The target is a DUF736 domain-containing protein.

Target sequence: MANQPIYKADIQIPADVFKEAKEAGPNDKGLYTITASFWNNDRRQNERQPNYTGQVQVKGKRDGAKGYCSMWDNSGGTPAAVGASSASSEVPF

Starting antibody Fv, numbered sequentially along each chain: VH: EVKLVESGGGLVKPGGSLKLSCTASGITISKYEMSWVRQIPEKRLEWVASITPNDNEIYPDSVKGRFTISRDNVRNILYLQMSSLRSEDTALYYCARGDKLDYWGQGTLVTVSS VL: DIVMTQAAFSNPVTLGTSASISCRSTKSVDDPDDWNYLYWYLQKPGQSPQLLIYQITNRFSGVPDRFSSSGSGTDFTLRISRVEAEDVGVYYCAQEYRMLYTFGGGTKLEIK

Folding the sequences together gives this model.
Amino acid sequence: MANQPIYKADIQIPADVFKEAKEAGPNDKGLYTITASFWNNDRRQNERQPNYTGQVQVKGKRDGAKGYCSMWDNSGGTPAAVGASSASSEVPF
Amino acid sequence: EVKLVESGGGLVKPGGSLKLSCTASGITISKYEMSWVRQIPEKRLEWVASITPNDNEIYPDSVKGRFTISRDNVRNILYLQMSSLRSEDTALYYCARGDKLDYWGQGTLVTVSS
Amino acid sequence: DIVMTQAAFSNPVTLGTSASISCRSTKSVDDPDDWNYLYWYLQKPGQSPQLLIYQITNRFSGVPDRFSSSGSGTDFTLRISRVEAEDVGVYYCAQEYRMLYTFGGGTKLEIK
């Protein structure tokens, strides 16, 4: 527990996304940007499944190639601090 | 070159179950987002499931909890397991490649009737 | 929930003239929170749908240049110049928002 990251993401970047990033070129700081976006995994049923899933794309290239991403919340879900509501477990979003 | 062929449709009573198959050739379905889309005959199209290359499943609320998308990567077959079927699930069910829905099969008819 | 609205029928057109098909969404595609895509599909009689246009203006491979599309925000138009007999069918717009697809009701193109 204490020696794991609180969040872990797997980001799958297809070769075409790398090619498109190179074609777009770096920003004014010499950096390439690929965006990974995550939203709730409403079908999550067990601890092996990610908390968040999403897609990967070259920043600003809406018609481009896509990759896929997943993220796990390994914080253990700190118990809710809402006092009297002991029967529910809520994640702040 | 890309060919998607659906099968497994038929007549089923309300509350019943049915499993659809989509046999793919010309593409490796594990590399792509794959989807099921249904059409009430000569009427609206409705997307009902997608599965991503990293095995995430996405559904609209209309079928969530009743339908399950899956695939057999060895045989290159996409599945749709349907349960708790209702009359409003009556439709022609297409298999499609989910990124842009750019390739479609010919569909398999599911009829849910008493 | 996203709703895509299309008229059920276009005005009948003469072969060789132009047709326009409109689509309206309740969700703007201009949202900088991305992952929002607009598509057009054609379903010819007795066939499955086929992709014509992706991301508002891009023609899919093999689609003739007489098909074009424009729009922004919530309003989109598909134009067909020099309509041919093969263009008969139902045209659907669709919006993909964060991997969820919503289709319009379809617009039937008729030739006089």

Every structure and binding effect described here is computed rather than measured.

Suppose we drop heavy Tyr59→Ile from the panel. Would that mean missing a better binder?

Result: No, it is predicted to bind about the same. In CDR-H2, the tyrosine rests against target Arg43, and isoleucine does likewise, so the ring and hydroxyl seem to add little. The starting design remains the current lead.

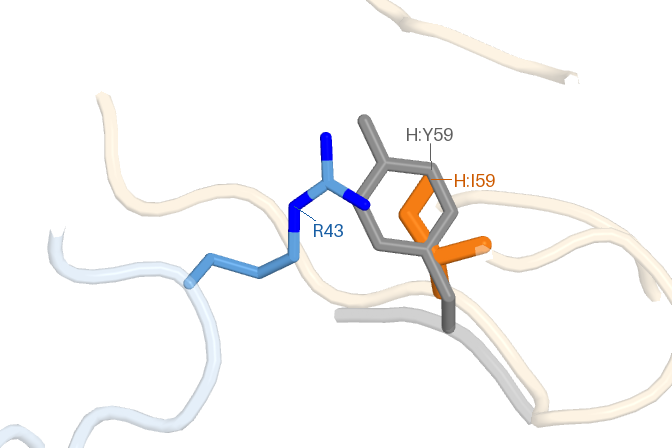
Heavy Tyr59→Ile beside target Arg43, with the old side chain in gray, the new one in orange and the target in blue. These views use one predicted model apiece and draw its polar contacts as dashes; the text follows the consensus of the predictions, so the two can differ.

Should heavy Pro53→Lys be avoided?

Result: Yes, predicted binding drops sharply. This CDR-H2 proline lies against target Tyr68, whereas the lysine candidate cannot be placed reliably on the target. Proline restricts the backbone and offers a compact nonpolar surface, and a flexible, charged side chain may sacrifice both advantages.

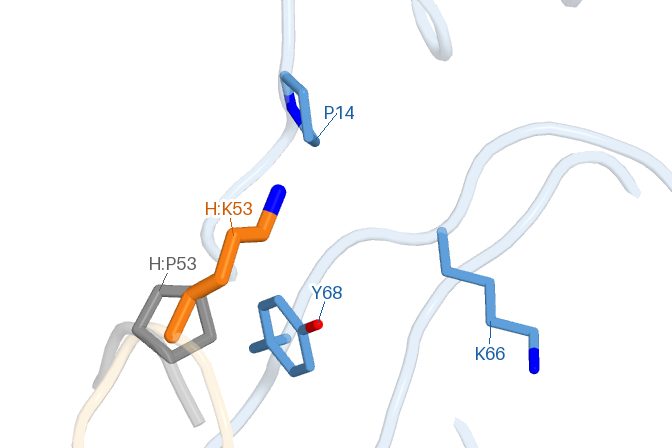
Heavy Pro53→Lys with target Pro14, Lys66 and Tyr68.

Would heavy Pro53→Ile tighten or loosen the grip on the target?

Result: Loosen it greatly, by prediction. Again no trustworthy binding arrangement emerges, so there are no new contacts to interpret. Since a nonpolar replacement also fares badly, proline's shape or its hold on the loop probably matters beside target Tyr68. The proline stays.

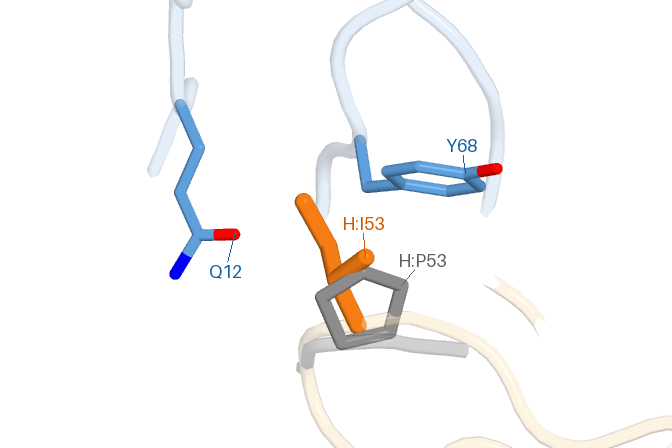
Heavy Pro53→Ile laid onto the earlier design's pose, with target Gln12 and Tyr68.

If we set light Tyr37→Glu aside, do we miss a better binder?

Result: No, drop it; computed binding declines. This CDR-L1 tyrosine hydrogen-bonds to target Gln57 and lies against target Arg62 and Lys66. Glutamate might seem suited to those positive neighbours, yet it holds no stable contact, and the backbone hydrogen bond from light Asn36 to target Arg62 also disappears. Opposite charge apparently cannot replace the ring's broad surface.

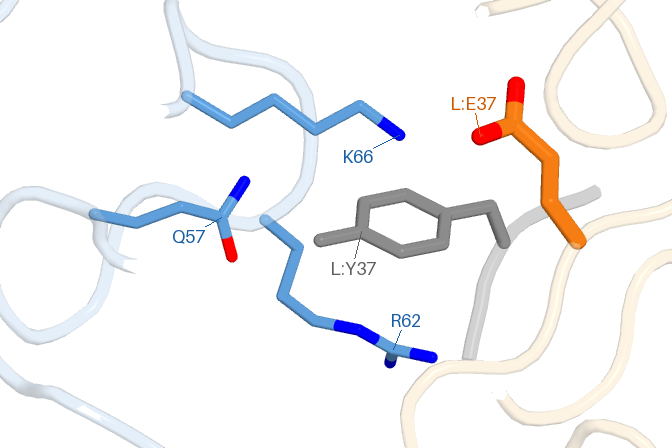
Light Tyr37→Glu with target Gln57, Arg62 and Lys66.

Should we steer clear of light Arg98→Asn?

Result: Yes, binding is expected to fall. Both side chains touch target Trp39 from CDR-L3, but arginine is long and positively charged, which can suit an electron-rich aromatic face. Short, neutral asparagine may make a poorer version of that contact. Elsewhere, light Tyr37 loses touch with target Arg62, while heavy Asn56 gains a hydrogen bond to target Thr53.

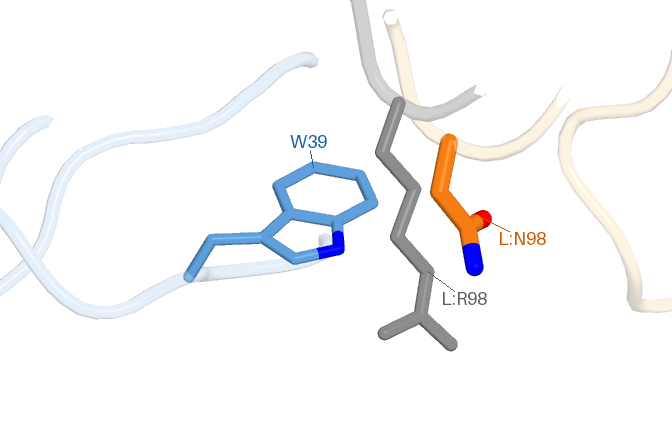
Light Arg98→Asn beside target Trp39.

Would heavy Glu33→Leu strengthen or weaken the hold on the target?

Result: Strengthen it, according to the prediction. The CDR-H1 glutamate hydrogen-bonds to target Tyr68; leucine instead nestles against that residue, and heavy Asp99 gains packing with target Lys66. A nonpolar neighbour plausibly suits the tyrosine ring better than a charged group, which is costly to pull out of water. This candidate becomes the current lead.

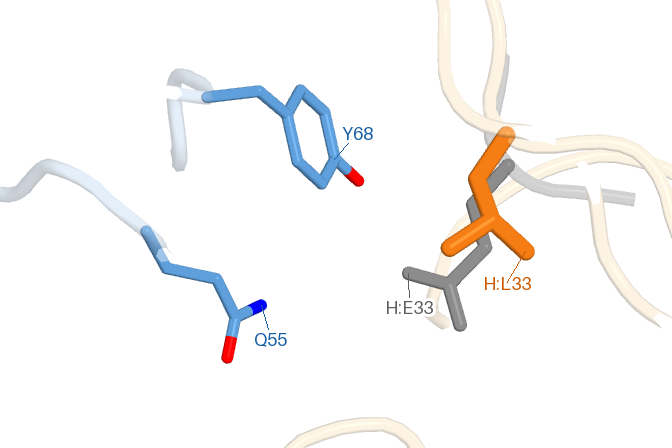
Heavy Glu33→Leu with target Gln55 and Tyr68.

Would leaving out heavy Asn54→Gln cost us a better binder?

Result: Yes, keep it; it is predicted to bind better. Asparagine in this CDR-H2 position hydrogen-bonds to target Ser70. Glutamine keeps that bond, adds others to the backbone of target Asp10, Tyr68 and Cys69, and fits against target Gln12, Tyr68 and Cys69. The extra methylene seems to bring the same amide within reach of more partners on these strands. Although light Asn58 loses its hydrogen bond to target Asp63, the edit joins heavy Leu33 in the current lead.

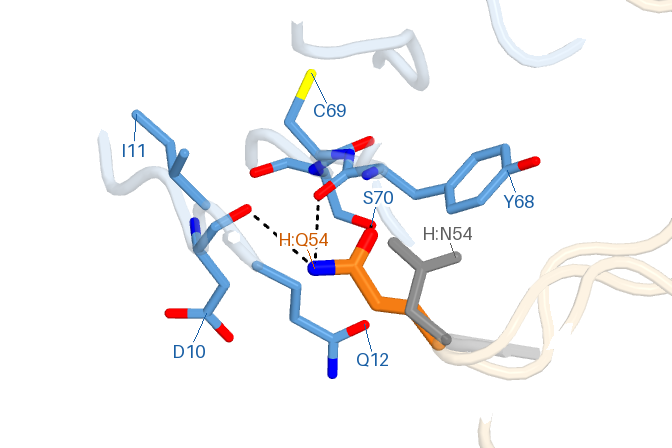
Heavy Asn54→Gln with target Asp10, Ile11, Gln12, Tyr68, Cys69 and Ser70.

Is heavy Tyr59→Gly an edit to avoid?

Result: No, it boosts modelled binding. The tyrosine's side-chain contact with target Arg43 gives way to hydrogen bonds between that arginine and the backbone of heavy Gly59 and Pro60. Heavy Asn56 also meets target Pro50, though heavy Asp61 now sits near the like-charged target Asp42.

Isoleucine here makes little difference, so the gain may come from clearing away the side chain or freeing the backbone, letting the arginine reach the main chain. The edit is carried into the current lead.

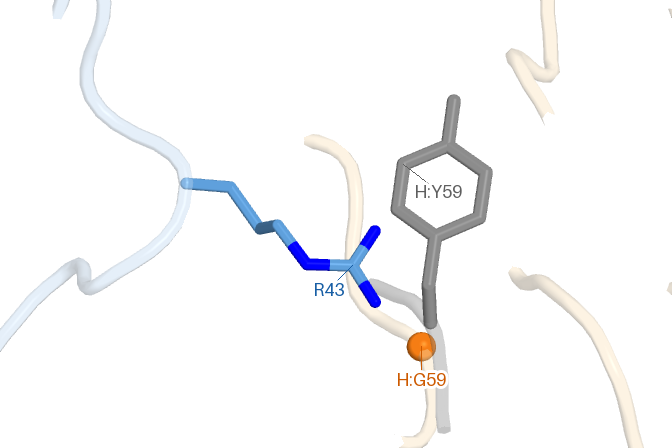
Heavy Tyr59→Gly beside target Arg43.

Does heavy Asp99→Val tighten the grip or loosen it?

Result: It loosens the predicted grip. From CDR-H3, aspartate forms a salt bridge with target Lys66, while valine only grazes target Gln55, Lys66 and Tyr68. Light-chain contacts rearrange too, with both gains and losses, but the simplest reading is that the lysine needs its negative partner. The aspartate stays.

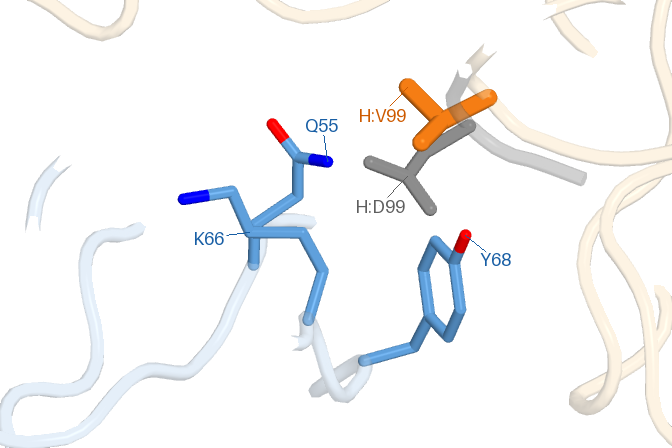
Heavy Asp99→Val with target Gln55, Lys66 and Tyr68.

Suppose light Arg98→Ile comes off the panel. Have we passed over a better binder?

Result: No, drop it; predicted binding falls steeply. Isoleucine still touches target Trp39, and the shifts elsewhere are modest, including lost packing between light Trp35 and target Val56. The contacts do not explain so large a decline. Together with the asparagine candidate, it suggests that arginine's length or charge matters.

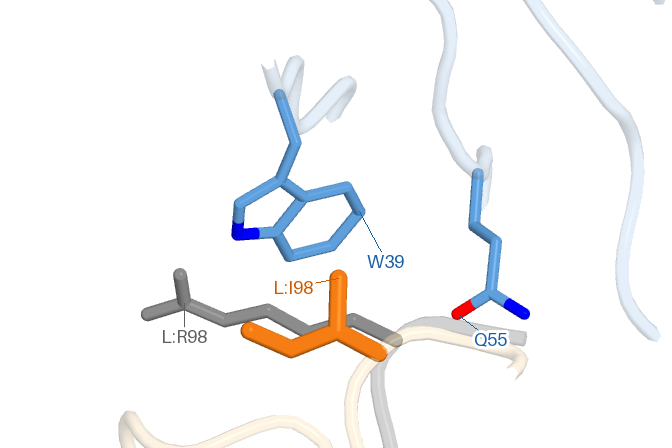
Light Arg98→Ile with target Trp39 and Gln55.

Should light Tyr37→Phe be avoided?

Result: Not necessarily; its computed effect is neutral. Phenylalanine stays against target Lys66 but gives up the hydrogen bond to target Gln57 and the contact with target Arg62. Light Tyr39 gains a hydrogen bond to target Lys66, which may compensate. The ring appears more important than its hydroxyl, but with no gain, the current lead keeps tyrosine.

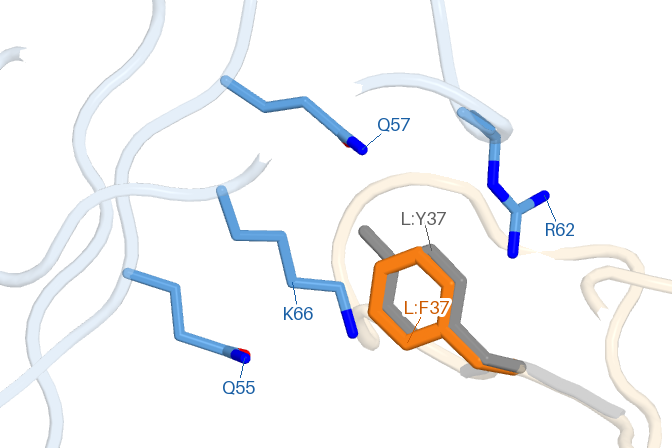
Light Tyr37→Phe with target Gln55, Gln57, Arg62 and Lys66.

Would heavy Thr52→Val make for a tighter or a looser hold?

Result: A looser one is predicted. Both residues sit against target Tyr68 from CDR-H2, so the contacts offer no explanation. Valine has nearly threonine's shape, with a methyl in place of the hydroxyl, and perhaps that hydroxyl helps organize the loop. Threonine is retained.

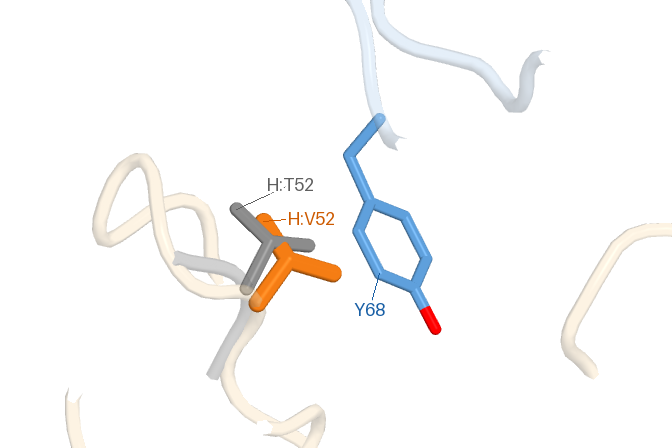
Heavy Thr52→Val beside target Tyr68.

Would skipping light Tyr37→Ser mean overlooking a better binder?

Result: No, skip it; modelled binding weakens. Where tyrosine engages target Gln57, Arg62 and Lys66, serine merely brushes the lysine. It retains a hydroxyl, but seems too small to cover the surface that an aromatic ring does.

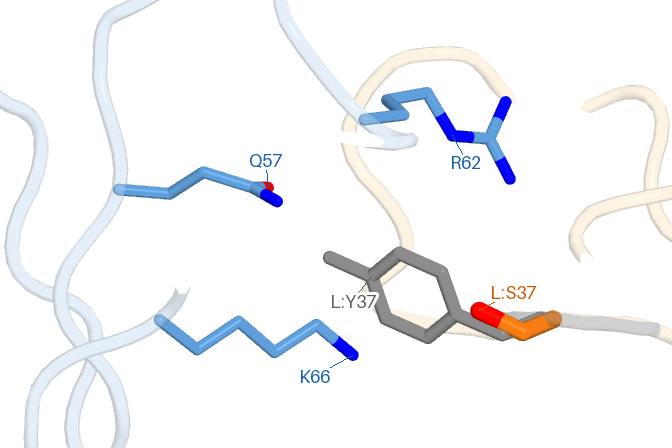
Light Tyr37→Ser with target Gln57, Arg62 and Lys66.

Should we stay away from heavy Ile58→Asp?

Result: Yes, predicted binding drops. This CDR-H2 isoleucine hardly reaches target Arg43, whereas aspartate forms a salt bridge with it. However, light Glu96 loses its hydrogen bond to target Gln55, and light Tyr54 parts from target Asp63. The new charge pair may shift the binder at the expense of contacts elsewhere, so an added salt bridge need not be a net gain. The current lead is unchanged.

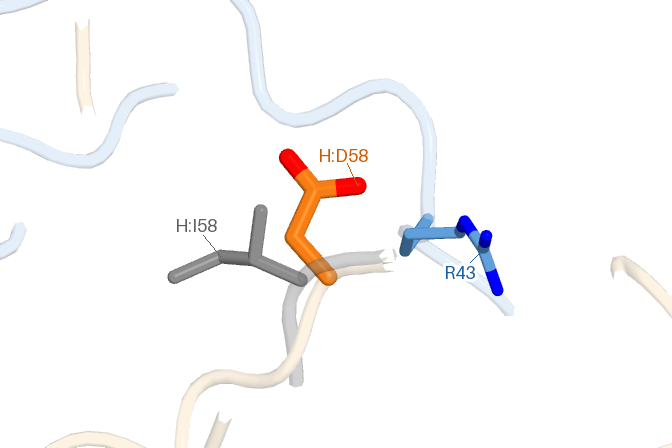
Heavy Ile58→Asp beside target Arg43, with the old binder laid onto the new pose.

Would light Tyr37→Met tighten or loosen the grip?

Result: Loosen it, by computation. Methionine makes only glancing contact with target Arg62 and Lys66 and lacks tyrosine's bond to target Gln57. The hydrogen bond from light Glu96 to target Gln55 is lost as well. Since phenylalanine is tolerated, a flat, rigid ring probably supplies something that a flexible nonpolar chain cannot.

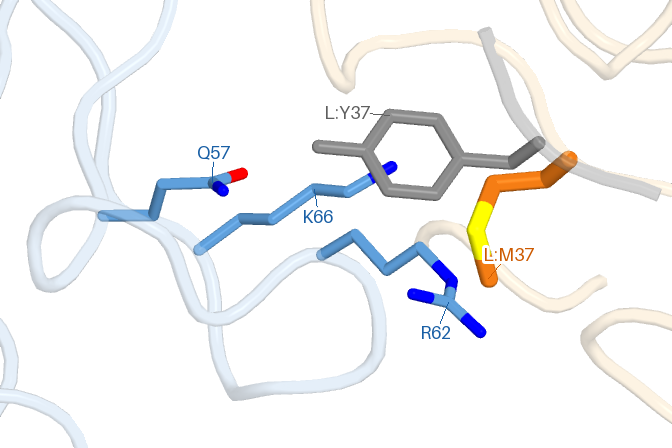
Light Tyr37→Met with target Gln57, Arg62 and Lys66.

If we drop light Glu96→Ser from the panel, do we lose a better binder?

Result: No, drop it; it is predicted to bind far worse. This CDR-L3 glutamate hydrogen-bonds to target Gln55 and forms a salt bridge with target Lys66, while serine has no lasting contact. Light Trp35 also loses its hydrogen bond to target Ser37 and its packing against target Trp39 and Gln55. Glutamate's reach and charge may therefore anchor a wider part of the light chain.

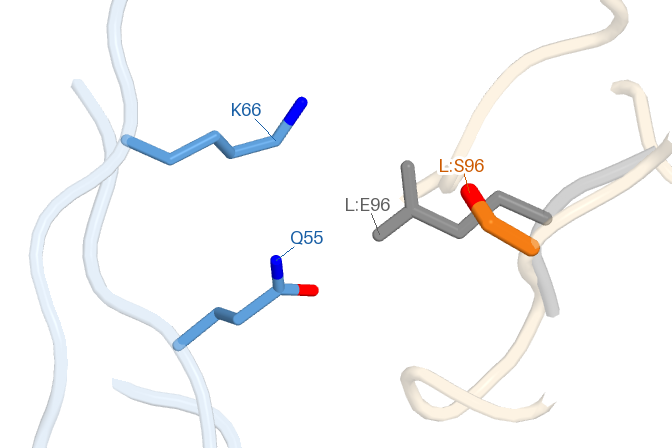
Light Glu96→Ser with target Gln55 and Lys66.

The best design overall combines heavy Glu33→Leu, Asn54→Gln and Tyr59→Gly with the unchanged light chain. It is predicted to bind far better than the start, and its interface is modelled with confidence.

Final sequence: VH: EVKLVESGGGLVKPGGSLKLSCTASGITISKYLMSWVRQIPEKRLEWVASITPQDNEIGPDSVKGRFTISRDNVRNILYLQMSSLRSEDTALYYCARGDKLDYWGQGTLVTVSS VL: DIVMTQAAFSNPVTLGTSASISCRSTKSVDDPDDWNYLYWYLQKPGQSPQLLIYQITNRFSGVPDRFSSSGSGTDFTLRISRVEAEDVGVYYCAQEYRMLYTFGGGTKLEIK

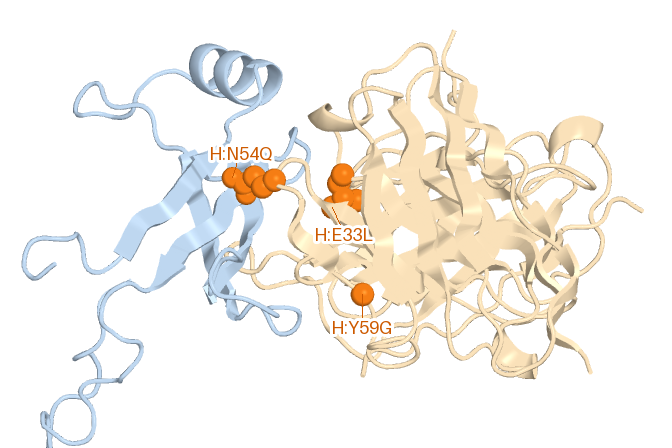
The final complex, with the target in pale blue, the binder in pale orange and the side chains that differ from the start as orange spheres.

What, then, does this target want from a binder? Around target Tyr68, the predictions favor nonpolar leucine at heavy 33, with heavy Thr52 and Pro53 preserved. They favor glutamine at heavy 54, long enough to reach the backbone of the target's strands, and glycine at heavy 59, where the binder's own backbone can meet target Arg43.

Around target Lys66, they favor the negative charges of heavy Asp99 and light Glu96, along with an aromatic ring at light 37. Beside target Trp39 they favor arginine at light 98. Light Trp35 also spreads across this face, although no candidate tests it directly.

The largest predicted losses come from replacing heavy Pro53, putting isoleucine at light 98 and shortening light Glu96 to serine. The predictions also argue against removing the ring at light 37, against valine at heavy 52 or 99, and against aspartate at heavy 58, despite the salt bridge it makes.